# Redesigning a minibinder against TsaE

The binder covered an exposed strand edge of its target, together with nearby loops and a helix carrying both nonpolar and acidic side chains. That target was TsaE, a tRNA threonylcarbamoyladenosine biosynthesis protein from bacterial candidate phyla. Every structure and binding effect described here was computed, not measured.

Target sequence: MTSVKNEIDMKALGERIGQTLRGGEVIELVGDVGAGKTTLVKGIGVGLGVGDDIQSPSFTISRIYDGRDGLQLHHYDFYRLSDAGVMSFELAESVGSGNGVTVVEWADTVRGILPADCVRISIQYTPQGDGRIVTVDAQGTDSHIAEVVV

Starting binder, 72 residues: QYELEFFDQSGNEFFFIIYRNGRQISRYLVRDAEEVLEAYEEVEEEFKDYPEVVRRFKERFEEWAREVEERR

The predicted pose of the binder on its target:
Amino acid sequence: MTSVKNEIDMKALGERIGQTLRGGEVIELVGDVGAGKTTLVKGIGVGLGVGDDIQSPSFTISRIYDGRDGLQLHHYDFYRLSDAGVMSFELAESVGSGNGVTVVEWADTVRGILPADCVRISIQYTPQGDGRIVTVDAQGTDSHIAEVVV
Amino acid sequence: QYELEFFDQSGNEFFFIIYRNGRQISRYLVRDAEEVLEAYEEVEEEFKDYPEVVRRFKERFEEWAREVEERR
């Protein structure tokens, strides 16, 4: 786990993570509203070489961005959906994509579709409330992601 | 190159999808005509460098907002 002081450092952490990605990774982001999940995704996009601006528009459920070396970022946010099961086919295609990196926010209702051993990144407030603590749970072939979060 | 498709789902869930060169690149959820028009504002900003795309999409969003309101 690591301590992150501000938005700039969160984005820099995301960039380091994104630079390690090879395609096929599935990352669940866990954290409360305003914790920094979308900031981390923006950083991941930078590390993946995404040229487009990554945003969290109010009405977006999913977006696919082109990155470096034929990789894609598949970004899902299920906050608005009462039953994300309608997205299960699309999400499963992203998860099975060899050139896609799938990042999912608010995944409670779709956890059964995600690989049981997917990477889980948790963002929590520091006890002082002025920063964030980022924890990575990554196993096996995804240990490269955990190595940059120390 | 950019195309727009609208879908109705059950209840008050209405989706639209934007495609680039035949591939889905984004999916959005709206719940009433007001949200259709608000979502269009986000699309307009996203495509601000492509005014032809914005113009082509505007008429379709305006018609769809009316259809969603009439479904009410």

The binder's third strand paired, backbone to backbone, with the target segment from Phe59 to Ile64, while its first helix lay against target Phe59. Each round applied substitutions to the best design so far, called the reference. Substitutions always refer to the binder.

## 1. Q9E and I25V

Bearing Q9E and I25V, the binder was predicted to bind far less strongly. Binder Gln9, in a loop, had made no steady contact, and binder Ile25 had paired its backbone with target Ile64. The variant could not be placed reliably, so contacts could not explain the loss. The starting design remained the reference.

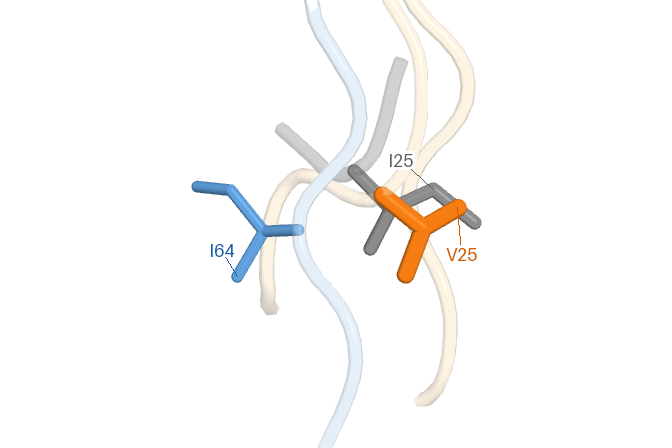
I25V beside target Ile64, with the old side chain gray, the new one orange and target residues blue. Each close-up shows one of several predicted models, with close polar atoms joined by dashes; some don't hold up in repeat predictions, and the text doesn't count them.

## 2. I25V, R27I and E59R

Versus the reference, this variant was predicted to be the stronger binder. On the binder's pairing strand, Ile27 gave up arginine's salt bridge to target Glu90 but nestled against target Ile61, Ser62, Met87 and Glu90. A branched, nonpolar side chain plausibly suited both the strand and this partly greasy patch, though its effect was not isolated. Binder Val25 kept the backbone pairing, and binder Arg59 made no steady contact. All three substitutions were carried forward.

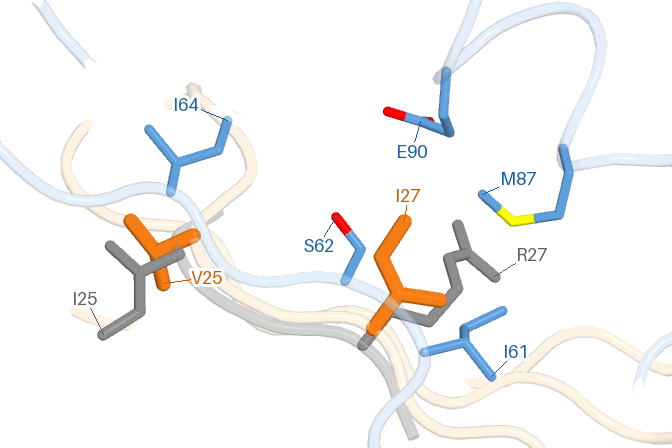
R27I and I25V with target Ile61, Ser62, Ile64, Met87 and Glu90.

## 3. E13N, R23L and L29Q

Under these substitutions, modelled binding was impaired. Binder Asn13 lost glutamate's hydrogen bond to target Ser82, and binder Leu23 lost a glancing contact with target Gln72. Binder Gln29 kept its backbone bonds but hydrogen-bonded to target Arg80 where leucine had rested against it. The hold on this target loop may have loosened, and the reference stood.

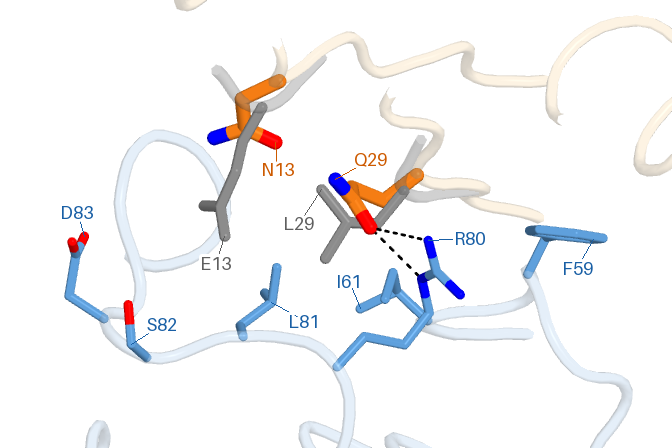
L29Q and E13N with target Phe59, Ile61 and Arg80 to Asp83.

## 4. Q9E, R31Y and D32S

The binder received Q9E, R31Y and D32S, and a predicted impairment followed. Since round 2, binder Gln9 had hydrogen-bonded to the backbone of target Val86. Glutamate lost that bond, perhaps because it lacks glutamine's amide donor. Binder Tyr31 kept a bond to the backbone of target Arg80, and binder position 32 stayed out of steady contact. Nothing was retained.

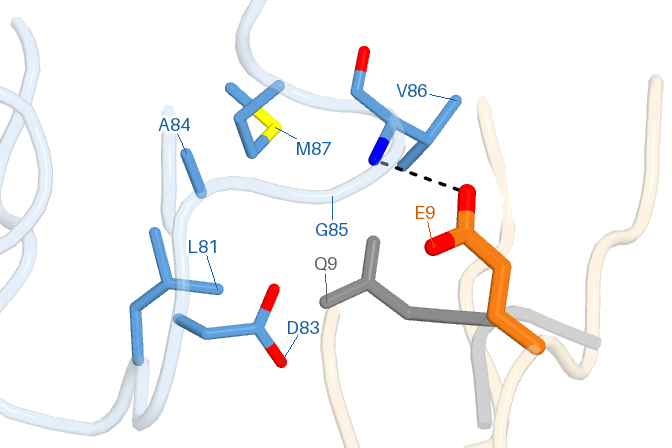
Q9E beside target Leu81 and Asp83 to Met87.

## 5. E13M and L37E

For this variant, binding was expected to be far weaker than the reference's. Binder Met13 leaned on target Leu81 but gave up the hydrogen bond to target Ser82. The salt bridge from binder Arg20 to target Asp66 also disappeared. Binder position 37, in the first helix, made no steady contact either way, so any effect there was presumably indirect. Both substitutions were dropped.

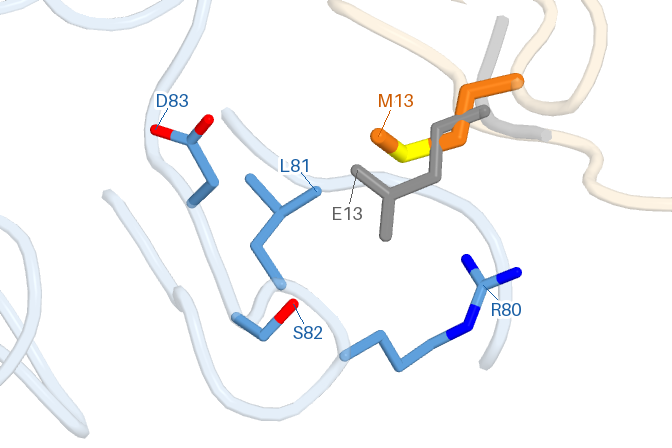
E13M beside target Arg80, Leu81, Ser82 and Asp83.

## 6. A39D and E42A

With A39D and E42A, the binder was computed to bind much less strongly, and the reference stayed. No dependable pose emerged, but the old contacts suggested reasons. Binder Ala39 had sat against target Phe59, an awkward place to bury a charge. Binder Glu42 had hydrogen-bonded to the target backbone from Ser58 to Thr60, which alanine's methyl group cannot do.

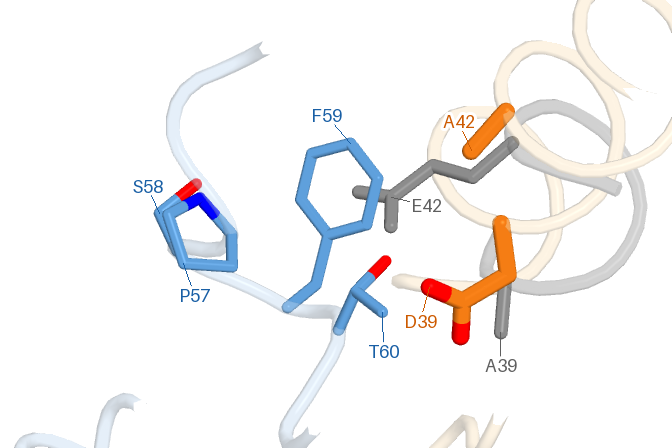
E42A and A39D with target Pro57, Ser58, Phe59 and Thr60.

## 7. Q9E and E13M

Compared with the reference, this variant was modelled as much the weaker binder and was discarded. Its position on the target was uncertain. Binder Gln9 and Glu13 had hydrogen-bonded to target Val86 and Ser82, respectively, so replacing both may have untethered their loop.

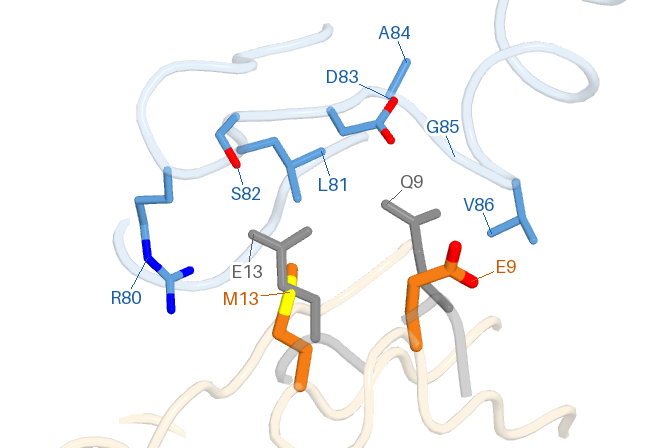
Q9E and E13M beside target Arg80 to Val86.

## 8. E13M and R31Y

Predicted binding under E13M and R31Y was greatly impaired. Binder Met13 only grazed target Leu81 and had no bond to target Ser82. Binder Tyr31 preserved contact with target Arg80 while removing a positive charge from beside it. Easing such repulsion can help, but any benefit was apparently outweighed. The reference was unchanged.

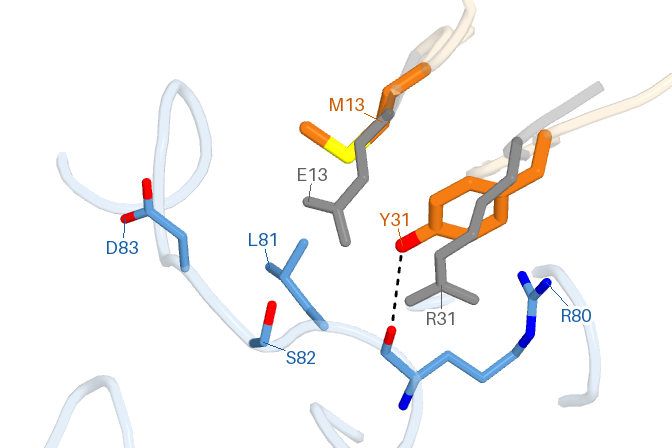
R31Y and E13M with target Arg80 to Asp83.

## 9. F7I and Q24K

The binder was changed by F7I and Q24K, and computed binding was enhanced. Binder Ile7 settled against target Val86, where phenylalanine had made no steady contact. Binder Lys24 lost glutamine's hydrogen bond to target Tyr76 but formed salt bridges with target Glu90 and Glu93. Either the nonpolar contact or the complementary charge could have helped. Both substitutions entered the reference.

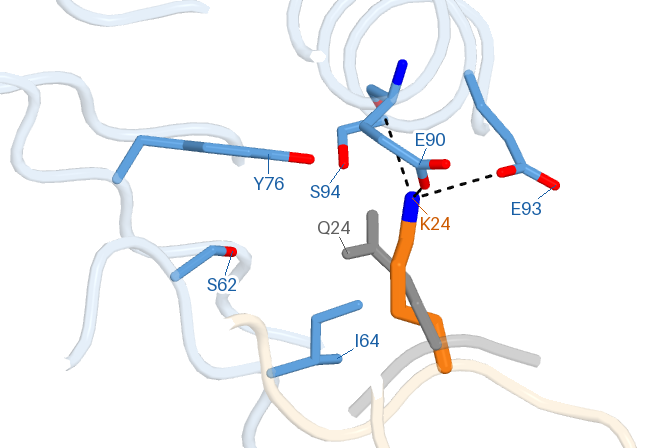
Q24K with target Ile64, Tyr76, Glu90 and Glu93.

## 10. E13M and R31Y

With this pair applied to the new reference, binding was expected to be weaker. Binder Tyr31 now hydrogen-bonded to target Ser82, while binder Met13 merely brushed target Ser82 and Asp83. Binder Arg20 also lost its salt bridge to target Asp66. Reaching the serine from another position seemingly did not compensate, and neither substitution was kept.

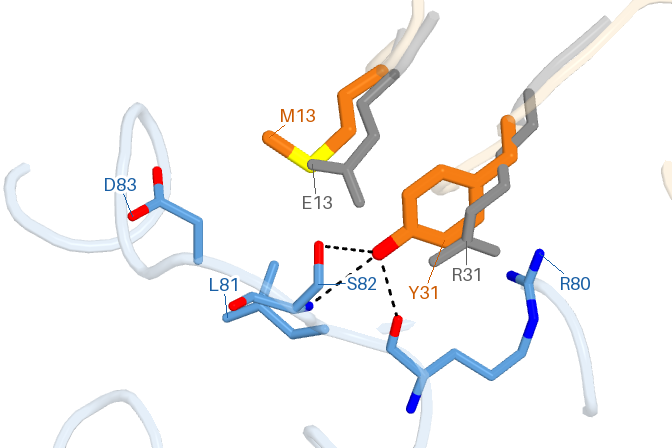
R31Y and E13M beside target Arg80, Leu81, Ser82 and Asp83.

## 11. Q9E and R31Y

Carrying Q9E and R31Y, the binder was predicted to bind less strongly. Binder Glu9 still touched target Val86 but lost the bond to its backbone and the contact with target Gly85. Binder Tyr31 stayed against target Arg80, while binder Glu13 came near the like charge of target Asp83, a possible further cost. The reference stood.

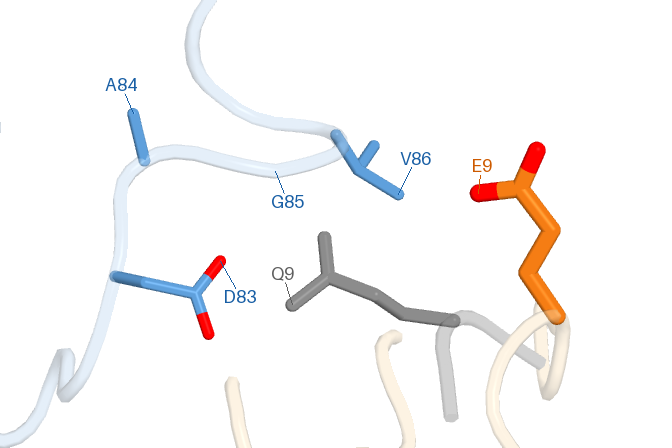
Q9E with target Asp83, Ala84, Gly85 and Val86.

## 12. Q9E and F47Y

Against the reference, this variant was computed to be a far weaker binder. Binder Glu9 scarcely reached target Val86, and binder Tyr47 only skimmed target Arg63. Binder Ile7, Glu13 and Phe15 lost their contacts with target Val86, Ser82 and Leu81, respectively, suggesting that this whole flank had loosened. The pair was set aside.

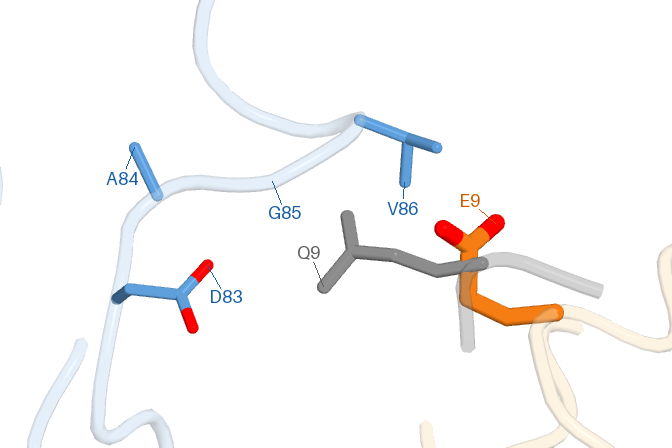
Q9E beside target Asp83 to Val86.

## 13. Q9L, V25I and I27R

Modelled binding under these substitutions was severely impaired, and none was adopted. No trustworthy pose was found. Binder Leu9 lacked the amide to bond with target Val86, and binder positions 25 and 27 reverted to their starting residues, presumably sacrificing isoleucine's fit near target Met87. These effects could not be separated.

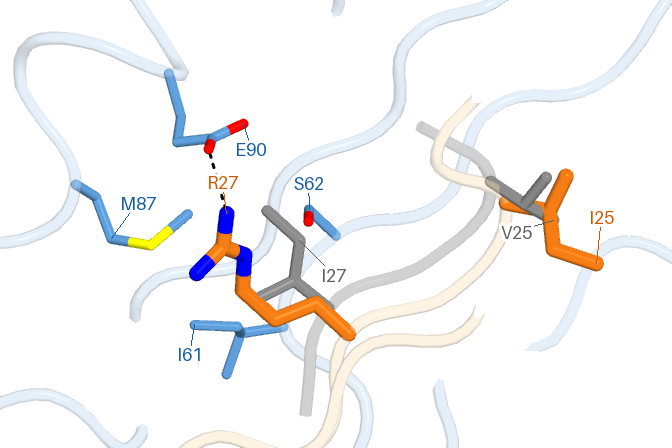
I27R and V25I with target Ile61, Ser62, Met87 and Glu90.

## 14. Q9E and E13M

Changing the binder by Q9E and E13M brought a large predicted impairment. Unlike in round 7, the pose could be examined: binder Glu9 hardly met target Gly85 and Val86, and binder Met13 had no steady partner. Binder Glu42 also stopped hydrogen-bonding to target Thr60, so the disturbance may have spread beyond the loop. The reference was retained.

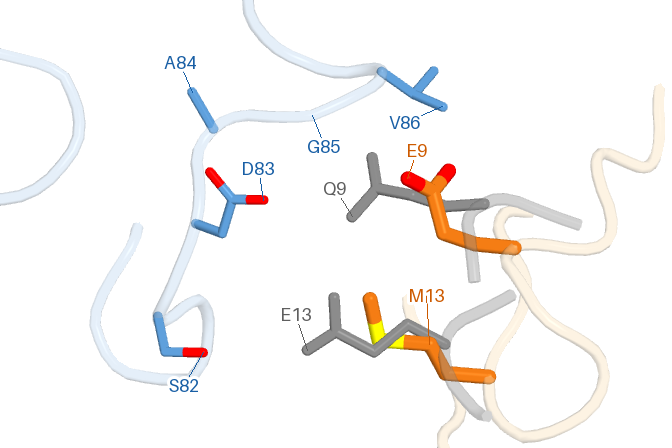
Q9E and E13M with target Ser82 to Val86.

## 15. I7V and E46D

For this variant, expected binding was weaker than the reference's. Each substitution removed one carbon from a side chain. Binder Val7 made only marginal contact with target Val86, and binder Asp46 kept the salt bridge to target Arg63 but no longer lay against it. Reach therefore seemed to matter at one or both positions, and the longer residues stayed.

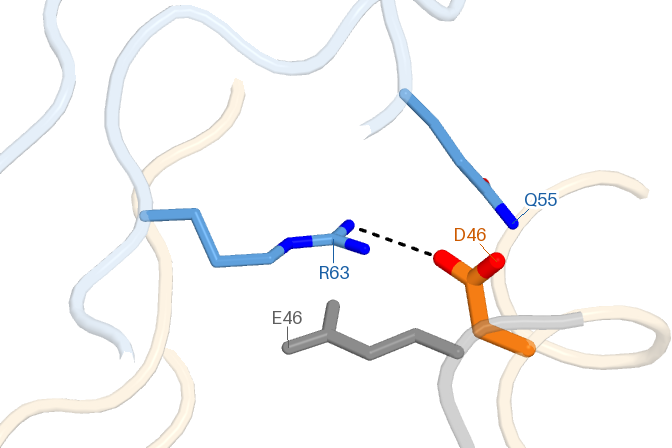
E46D with target Gln55 and Arg63.

## 16. G11N and R60E

Bearing G11N and R60E, the binder was predicted to bind more strongly. Binder Asn11 lightly touched target Ser82 and Asp83, and binder Glu13 gained a hydrogen bond to the backbone of target Ser82. Replacing flexible glycine may have steadied the loop. Binder Glu60 made no steady contact, though an indirect contribution remained possible. This variant became the reference.

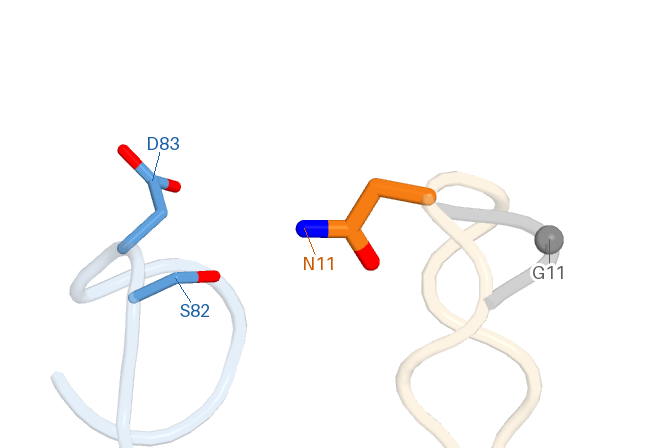
G11N beside target Ser82 and Asp83, with the old binder laid onto the new pose.

## 17. K24L and L29K

Versus the reference, this variant was predicted to be much the weaker binder and was not kept. It could not be positioned with confidence. Binder Leu24 lacked the charge that had paired with target Glu90 and Glu93. Binder Lys29 put a positive charge where leucine had met target Ile61, Leu81 and the positive Arg80. Either mismatch could have contributed.

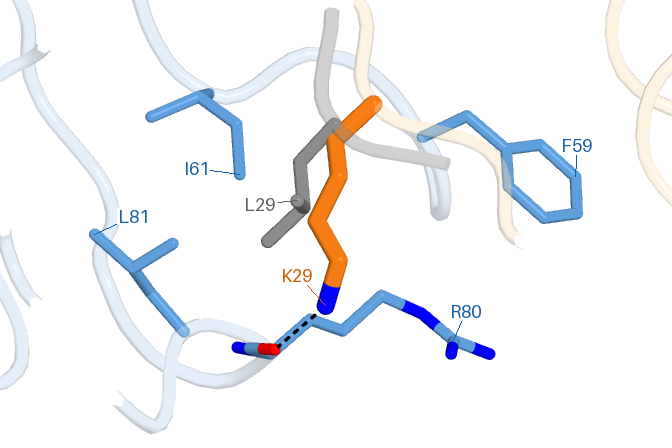
L29K with target Phe59, Ile61, Arg80 and Leu81.

## The resulting design

The best design came from round 16 and was predicted to bind far better than the start. It carried F7I, G11N, Q24K, I25V, R27I, E59R and R60E.

Final sequence: QYELEFIDQSNNEFFFIIYRNGRKVSIYLVRDAEEVLEAYEEVEEEFKDYPEVVRRFKREFEEWAREVEERR

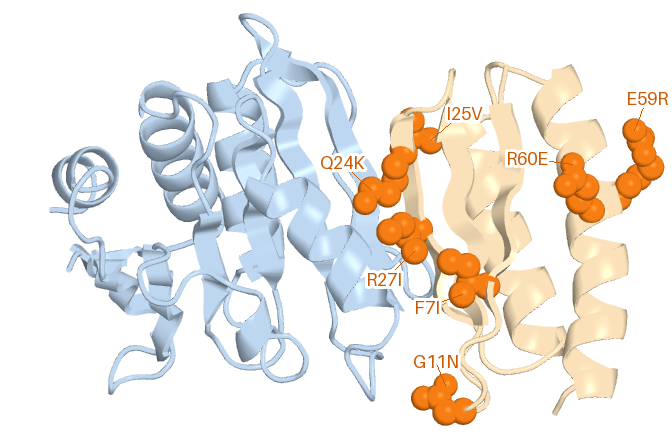
The final complex, with the target pale blue, the binder pale orange and side chains differing from the start as orange spheres.

## What this target wants from a binder

Because substitutions always came in groups, preferences at single positions remained inferences. The predictions favored a binder strand paired along target Phe59 to Ile64, with nonpolar Ile27 and Leu29 on that strand and a positive Lys24 facing target Glu90 and Glu93. In the binder's first helix, they favored small Ala39 against target Phe59, Glu42 bonding to the neighboring target backbone, and full-length Glu46 at target Arg63.

On the other flank, they favored binder Ile7 and Gln9 at target Val86, and binder Glu13, with Asn11 nearby, at target Ser82. Every variant that replaced binder Gln9 or Glu13 fared worse. The predictions also argued against shortening binder side chains 7, 42 and 46, making binder position 24 nonpolar, and putting polar or charged groups at binder positions 27, 29 and 39.